# Side-chain changes in a minibinder against a pyruvate/ketoisovalerate oxidoreductase domain

The starting design is a 64-residue minibinder that lays its first helix and two strands against a Bacillales protein containing a pyruvate/ketoisovalerate oxidoreductase catalytic domain. All structures and binding effects described here are computed, and none has been measured.

Target sequence: MKEIRFHGRGGQGAVMASELLVHALVREGNFGQSIPAYGFERRGAPLQAFVKLDSKPIRERVQVYEPDGIIVLDESLLAQIPVYEGIRDNSFAILNSRKPRGFEGAPAGLKMIATVDANRIALDIFNAPITNTIVLGAFSAATGLVSLESLKEAILGAFPKKIIDKNIQAVARGYEEVVVAEREEVLRKVK

Starting design: MDVLKYYLSEEQKEFGRDQLENGIPSTVFFHLPKDEEGDEKILRFNLGDPEDQRILRELIEKPR

Predicted structure:
Amino acid sequence: MKEIRFHGRGGQGAVMASELLVHALVREGNFGQSIPAYGFERRGAPLQAFVKLDSKPIRERVQVYEPDGIIVLDESLLAQIPVYEGIRDNSFAILNSRKPRGFEGAPAGLKMIATVDANRIALDIFNAPITNTIVLGAFSAATGLVSLESLKEAILGAFPKKIIDKNIQAVARGYEEVVVAEREEVLRKVK
Amino acid sequence: MDVLKYYLSEEQKEFGRDQLENGIPSTVFFHLPKDEEGDEKILRFNLGDPEDQRILRELIEKPR
Repeated sequence: MKEIRFHGRGGQGAVMASELLVHALVREGNFGQSIPAYGFERRGAPLQAFVKLDSKPIRERVQVYEPDGIIVLDESLLAQIPVYEGIRDNSFAILNSRKPRGFEGAPAGLKMIATVDANRIALDIFNAPITNTIVLGAFSAATGLVSLESLKEAILGAFPKKIIDKNIQAVARGYEEVVVAEREEVLRKVK
Repeated sequence: MDVLKYYLSEEQKEFGRDQLENGIPSTVFFHLPKDEEGDEKILRFNLGDPEDQRILRELIEKPR
């Protein structure tokens, strides 16, 4: 079983992004669930959403306190909250950031940081700071946990017709433009 | 409801029962195999919504 924690602000689509991810994961033969943040209190405030996935039916009833990965939708949160708190050993992070991020100040268990300048890409595509599907594309490329095709299918099922094509472009650009850093040895490249 | 024409696998029923019993208001999805017309479907249930809970319970409990 893997557990993923989203960090965003109220109104930025963190819950929708978590549902898109679960939809795509389930399309590929997993069991999955999206859990909205506990303690979500105000729009604009930092909030969390959670994804659990497994190839077998999930029976665990606890919240995501020790995630295998995090996804940060809003760059300003990197300076505001402890986004890495509670991560497991051999974990990963997918970050919206203008510049690639290294491991300075990161827990030793964090083995991969992938960054994408989702704000710039969102302005190119939407002329608005709509970053959630861009960051999901980066997640797909960096982790290989879900295919770009499944994310596109989730978008087709979830968005109004007016914005489907732009969100399909957005997820593809996030997939194409992510930069991956690995802590020590490096290894792997996403295909 | 058109959703009630679909059938869940035994593993999907097991997962659905557990999610209904744990009381956590999660959102869950079920990928169904292609039907006779070739249509592939993914069902979405928001378990914070009592109507979605009721429909999922009916899908789990209906005869084969």

The binder's helix runs along target Phe31, Gln33 and the loop from Pro57 to Arg61. Its first strand pairs with the target's backbone at Ser34, and side chains from both strands meet the target helix bearing Glu19, Val22, His23, Val26 and Arg27. Each mutant is compared with the parent sequence, the best design up to that point. Residues belong to the binder unless assigned to the target.

## Asp18→Glu, Phe30→Leu and Arg44→Pro

Combining Asp18→Glu, Phe30→Leu and Arg44→Pro is expected to reduce affinity. Glu18 keeps the salt bridge to target Arg61, and position 30 remains peripheral. Pro44, in the second strand, cannot bridge to target Glu19 as arginine did, and Thr27 also loses that partner. Proline suits strands poorly and may be responsible, though it is not isolated.

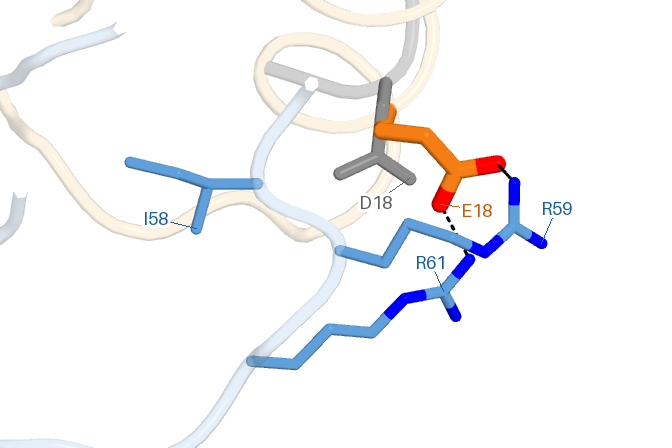
Asp18→Glu beside target Ile58, Arg59 and Arg61, with the old side chain gray, the new one orange and the target blue. These views use one predicted model apiece and draw its polar contacts as dashes; the description keeps to bonds found in a majority of the models.

## Glu21→Pro

Glu21→Pro is expected to reduce affinity greatly. Glu21 has no persistent target contact here, yet the mutant cannot be placed reliably. Proline lacks the amide hydrogen that helices need, so it probably distorts the binding helix.

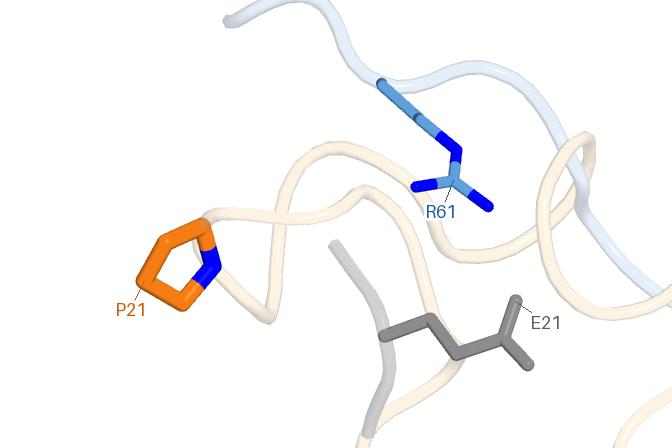
Glu21→Pro near target Arg61, overlaid on the parent's pose.

## Thr27→Tyr

With Thr27→Tyr, a large drop in affinity is expected. The first strand still pairs with target Ser34, but the ring lies against target Pro36, giving up threonine's packing and hydrogen bond with target Glu19. A small hydroxyl-bearing side chain appears to fit better.

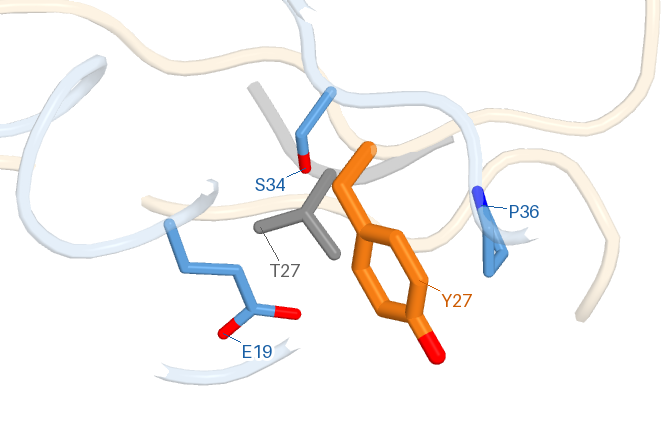
Thr27→Tyr with target Glu19, Ser34 and Pro36.

## Glu11→Asp, Glu14→Met and Asp18→Ala

The helix changes Glu11→Asp, Glu14→Met and Asp18→Ala are expected to reduce affinity sharply. No dependable binding mode emerges. In the parent, Glu11 rests on target Phe31 and Pro57, while Glu14 and Asp18 pair with target Arg59 and Arg61. Removing acids opposite this basic loop is a plausible cause.

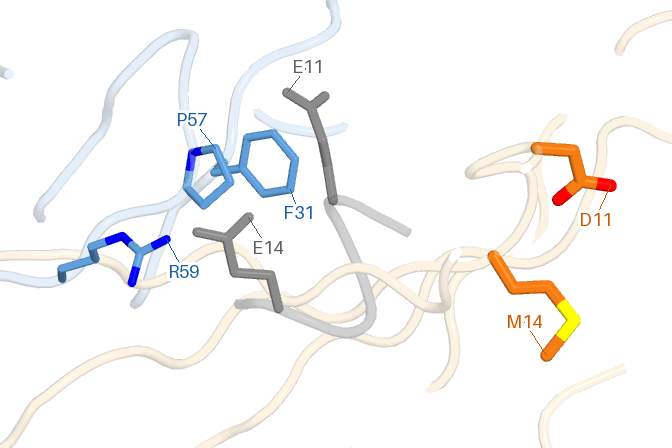
Glu14→Met and Glu11→Asp near target Phe31, Pro57 and Arg59, overlaid on the parent's pose.

## Ile42→Met

Ile42→Met is expected to enhance affinity. From the second strand, methionine retains contact with target His23 and Arg27 and also reaches target Val26, although Ile24 leaves target Arg61. The longer, flexible side chain probably covers the target helix better. This mutant becomes the parent sequence.

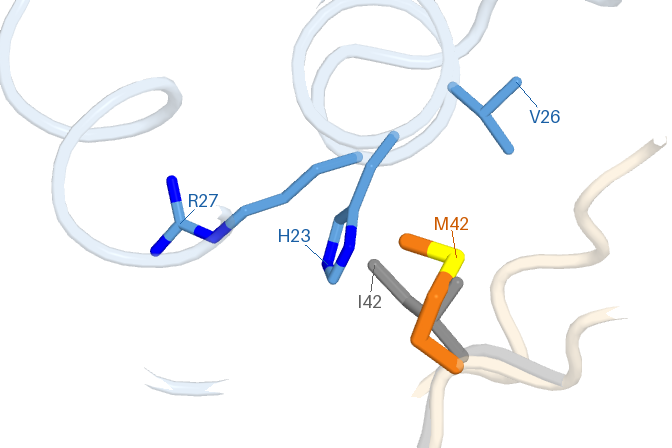
Ile42→Met with target His23, Val26 and Arg27.

## Glu11→Met, Asn22→Tyr, Phe29→Asn and His31→Gln

Together, Glu11→Met, Asn22→Tyr, Phe29→Asn and His31→Gln are expected to reduce affinity substantially. The binder's position becomes uncertain. Phe29 had covered target Glu19, Val22, His23 and Val26, with His31 alongside on target Val26 and Arg27. Small, polar asparagine seems ill suited to this partly hydrophobic patch, but the helix changes may contribute.

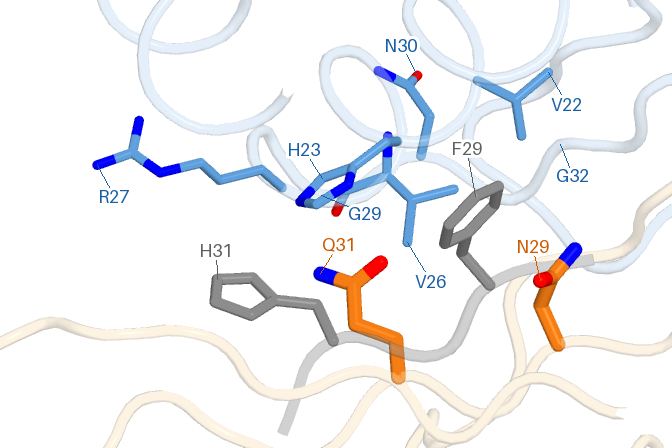
Phe29→Asn and His31→Gln near target Val22, His23, Val26 and Arg27, overlaid on the parent's pose.

## Glu11→Ala, Asp18→Asn, Gln19→Met and Asn22→Glu

The mutant carrying Glu11→Ala, Asp18→Asn, Gln19→Met and Asn22→Glu is expected to enhance affinity. Asn18 hydrogen-bonds to the backbone of target Ile58, and Met19 trades a hydrogen bond to target Gln33 for packing against Gln33 and Ile58. Position 22, previously free, now hydrogen-bonds to target Gln33 and forms a salt bridge with target Lys52. Ser26 also engages the target strand, while Ala11 recedes. The contributions cannot be separated, and all four changes are carried forward.

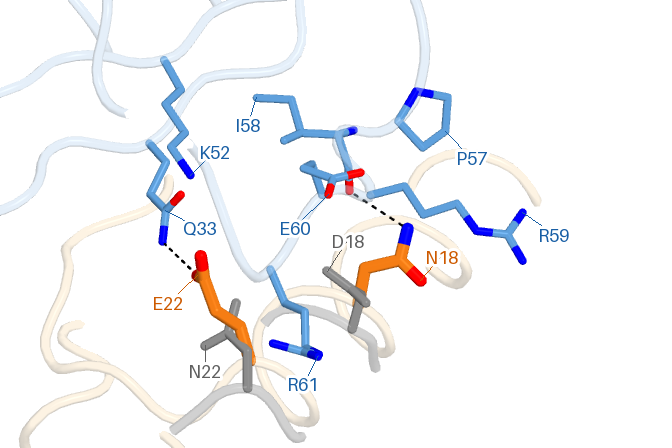
Asp18→Asn and Asn22→Glu with target Gln33, Lys52 and Pro57 through Arg61.

## Phe15→His, Glu22→Gln and His31→Leu

For Phe15→His, Glu22→Gln and His31→Leu, enhanced affinity is expected. His15 preserves the ring contacts with target Phe31, Pro57 and Ile58 and adds hydrogen bonds to the backbone of target Gly32 and Ile58. Gln22 gives up the salt bridge but bonds to the backbone of target Glu60, and Leu31 retains only target Arg27. The new backbone bonds may outweigh these losses. The set enters the parent sequence.

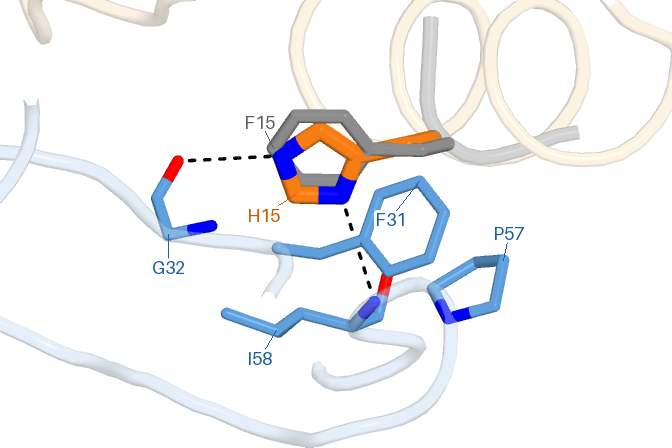
Phe15→His with target Phe31, Gly32, Pro57 and Ile58.

## Glu21→Asp, Val28→Ile, Phe29→Tyr and Glu40→Asp

Glu21→Asp, Val28→Ile, Phe29→Tyr and Glu40→Asp are expected to leave affinity about the same. The shorter acids preserve the parent's salt bridges, from position 21 to target Arg61 and from position 40 to target Arg27. Ile28 still meets target Gln33, and Tyr29 covers the same patch except target Glu19. These conservative changes are not retained.

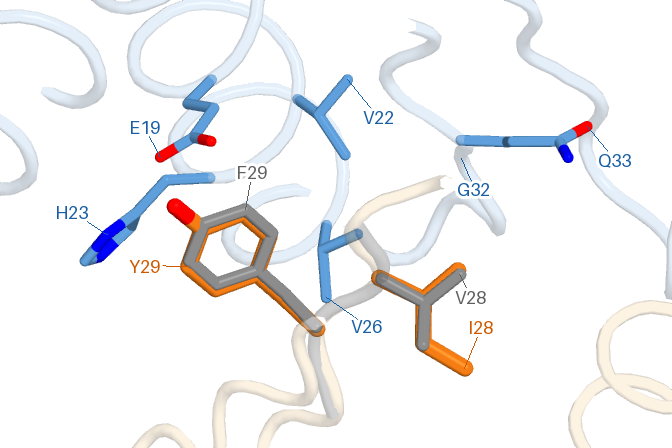
Phe29→Tyr and Val28→Ile with target Glu19, Val22, His23, Val26 and Gln33.

## Gly16→Ala

Gly16→Ala is expected to have little effect on affinity. Alanine generally favors helices, but neither residue makes lasting contact with the target. The parent keeps glycine.

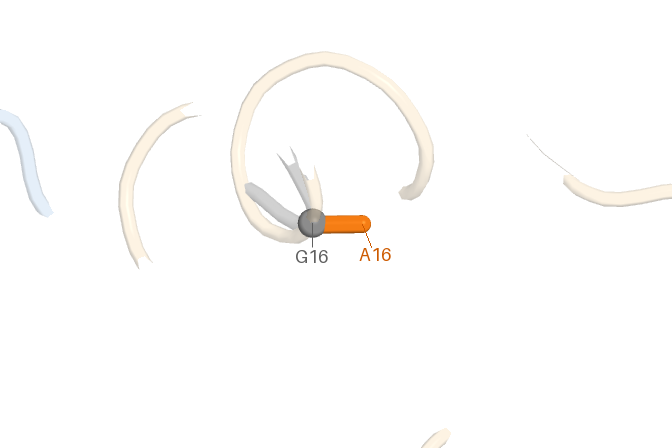
Gly16→Ala, with no target residue near enough to draw.

## Glu14→Leu, Thr27→Asp and Phe29→Tyr

Introducing Glu14→Leu, Thr27→Asp and Phe29→Tyr is expected to reduce affinity markedly. Leu14 stays on target Pro57 but forfeits the salt bridge to target Arg59. Asp27 puts a negative charge beside target Glu19, where threonine offered a hydrogen bond. Since Tyr29 was tolerated earlier, these electrostatic changes are the likelier causes.

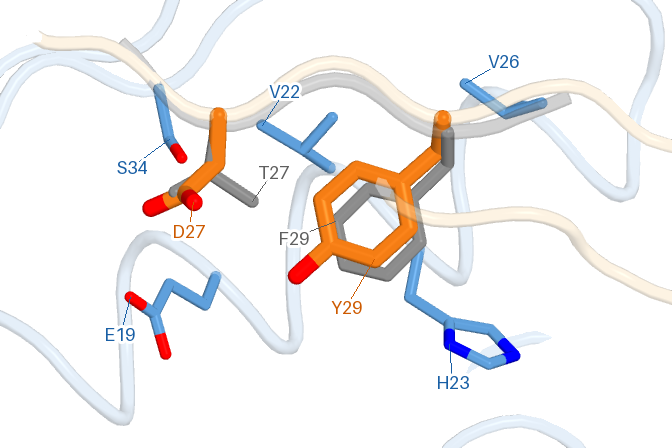
Phe29→Tyr and Thr27→Asp with target Glu19, Val22, His23, Val26 and Ser34.

## Pro25→Val

After Pro25→Val, affinity is expected to stay essentially level. Valine in this loop sits against target Pro36, which proline only grazed, but the extra contact brings no clear benefit. The parent sequence stands.

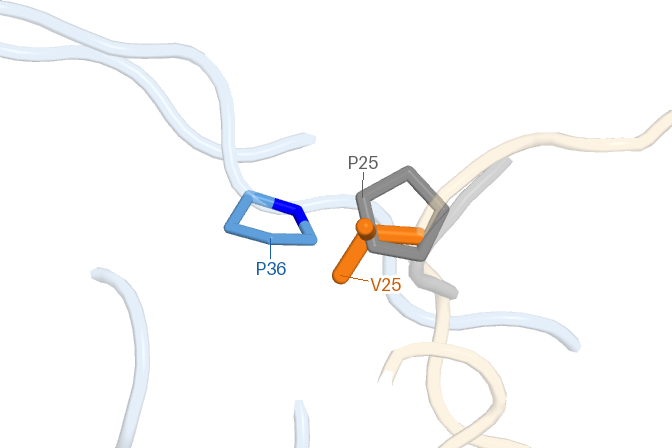
Pro25→Val with target Pro36.

## Gln12→Lys, Gln22→Ser, Ser26→Tyr and Leu31→Gln

Gln12→Lys, Gln22→Ser, Ser26→Tyr and Leu31→Gln are jointly expected to reduce affinity. Contacts at positions 12 and 31 are unaltered, and Tyr26 gains target Glu60. However, the shorter Ser22 loses glutamine's hydrogen bonds, and Glu14 and Glu21 lose their salt bridges to the target's arginines. The helix may sit less well against the target loop.

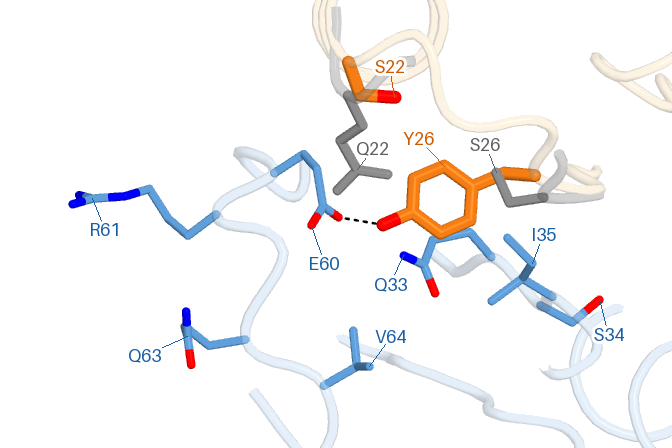
Ser26→Tyr and Gln22→Ser with target Gln33, Ile35, Glu60 and Arg61.

## Glu14→Arg, His15→Glu, Met42→Ala and Arg44→Gln

From Glu14→Arg, His15→Glu, Met42→Ala and Arg44→Gln, a steep reduction in affinity is expected. The complex is not modelled convincingly. Arg14 would face target Arg59, and Glu15 would bring charge into the ring's largely nonpolar site. Ala42 would uncover the target helix, and Gln44 cannot form a salt bridge with target Glu19. Any of these could contribute.

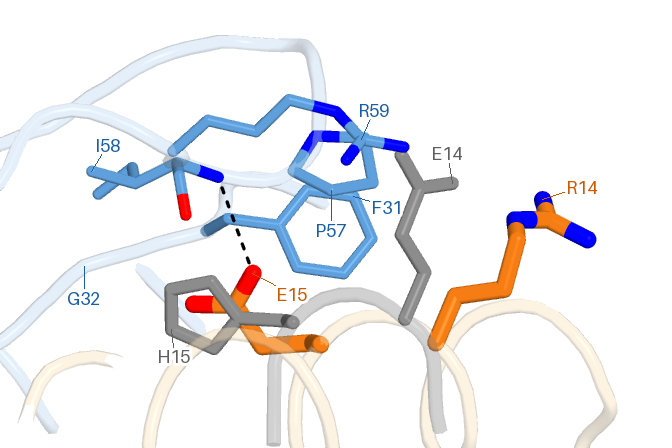
His15→Glu and Glu14→Arg with target Phe31, Gly32, Pro57, Ile58 and Arg59.

## Gln12→Lys, His15→Pro, Asn18→Phe and Leu31→Glu

The combination Gln12→Lys, His15→Pro, Asn18→Phe and Leu31→Glu is expected to reduce affinity severely. No well-defined pose is found. Proline removes the ring at position 15 and probably disrupts the helix, while Phe18 cannot reproduce asparagine's hydrogen bond to target Ile58. The parts played by Lys12 and Glu31 are unresolved.

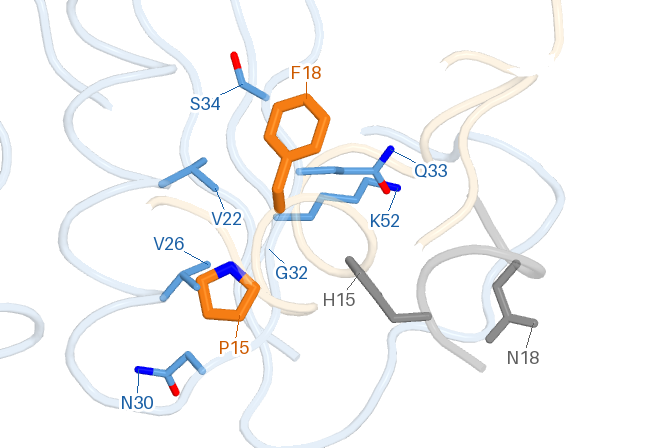
His15→Pro and Asn18→Phe overlaid on the parent's pose, with target Gly32, Gln33, Ser34 and Lys52.

## His15→Leu, Pro25→Tyr, Thr27→Ser and Arg44→Lys

His15→Leu, Pro25→Tyr, Thr27→Ser and Arg44→Lys are expected to reduce affinity considerably. The binder has no clear placement. Leucine lacks histidine's flat ring, and Tyr25 adds bulk near target Pro36. Ser27 and Lys44 keep their predecessors' chemistry but may fit target Glu19 less well. The parent's contacts do not single out a cause.

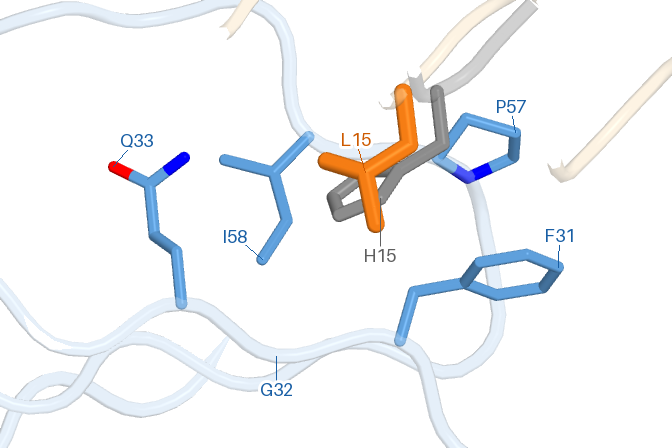
His15→Leu with target Phe31, Gly32, Gln33, Pro57 and Ile58.

## His15→Phe, Glu21→Gln, Phe29→Met and Arg44→Gln

With His15→Phe, Glu21→Gln, Phe29→Met and Arg44→Gln, no appreciable shift in affinity is expected. Phe15 keeps most of histidine's packing without its hydrogen bonds, and Gln21 hydrogen-bonds to target Arg61 in place of a salt bridge. Met29 covers the same patch except target Val26, while Gln44 only brushes target Glu19. Neither the His15 hydrogen bonds nor the Arg44 salt bridge therefore seems essential. The parent is kept.

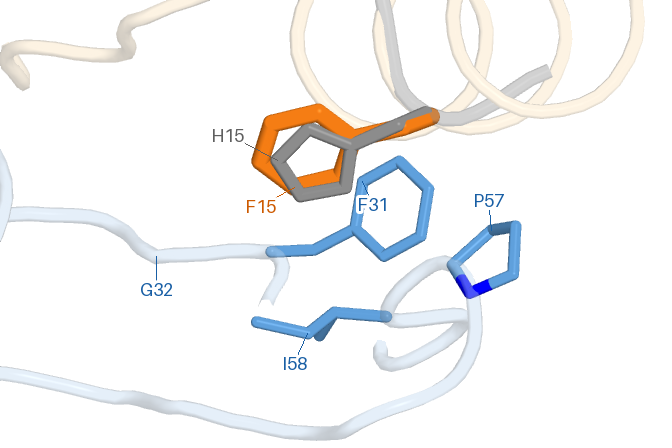
His15→Phe with target Phe31, Gly32, Pro57 and Ile58.

## Final design and target preferences

The best design carries Glu11→Ala, Phe15→His, Asp18→Asn, Gln19→Met, Asn22→Gln, His31→Leu and Ile42→Met. Its interface is modelled with confidence, and its affinity is expected to be far higher than the starting design's.

Final sequence: MDVLKYYLSEAQKEHGRNMLEQGIPSTVFFLLPKDEEGDEKMLRFNLGDPEDQRILRELIEKPR

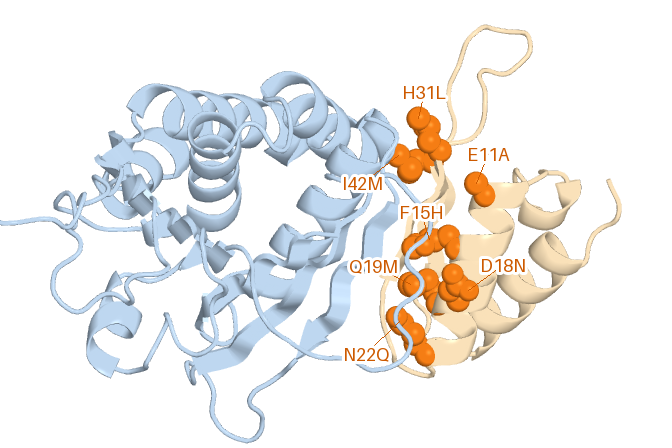
The final complex, with the target pale blue, the binder pale orange and the changed side chains as orange spheres.

Along the binder's helix, the predictions favor a ring at position 15, histidine or phenylalanine, against target Phe31, Pro57 and Ile58, and glutamate at 14 opposite target Arg59. They also favor amides at 18 and 22 that reach the target loop's backbone, with methionine at 19 over target Gln33 and Ile58. Evidence for all these comes from combined changes.

On the strands, the predictions favor threonine at 27 beside target Glu19, a large, mostly hydrophobic residue at 29 over target Val22 and His23, and methionine at 42 across target His23, Val26 and Arg27. They disfavor proline in the binding helix and tyrosine at 27 and, less directly, like charges facing target Glu19 or Arg59 and small side chains at 29 or 42.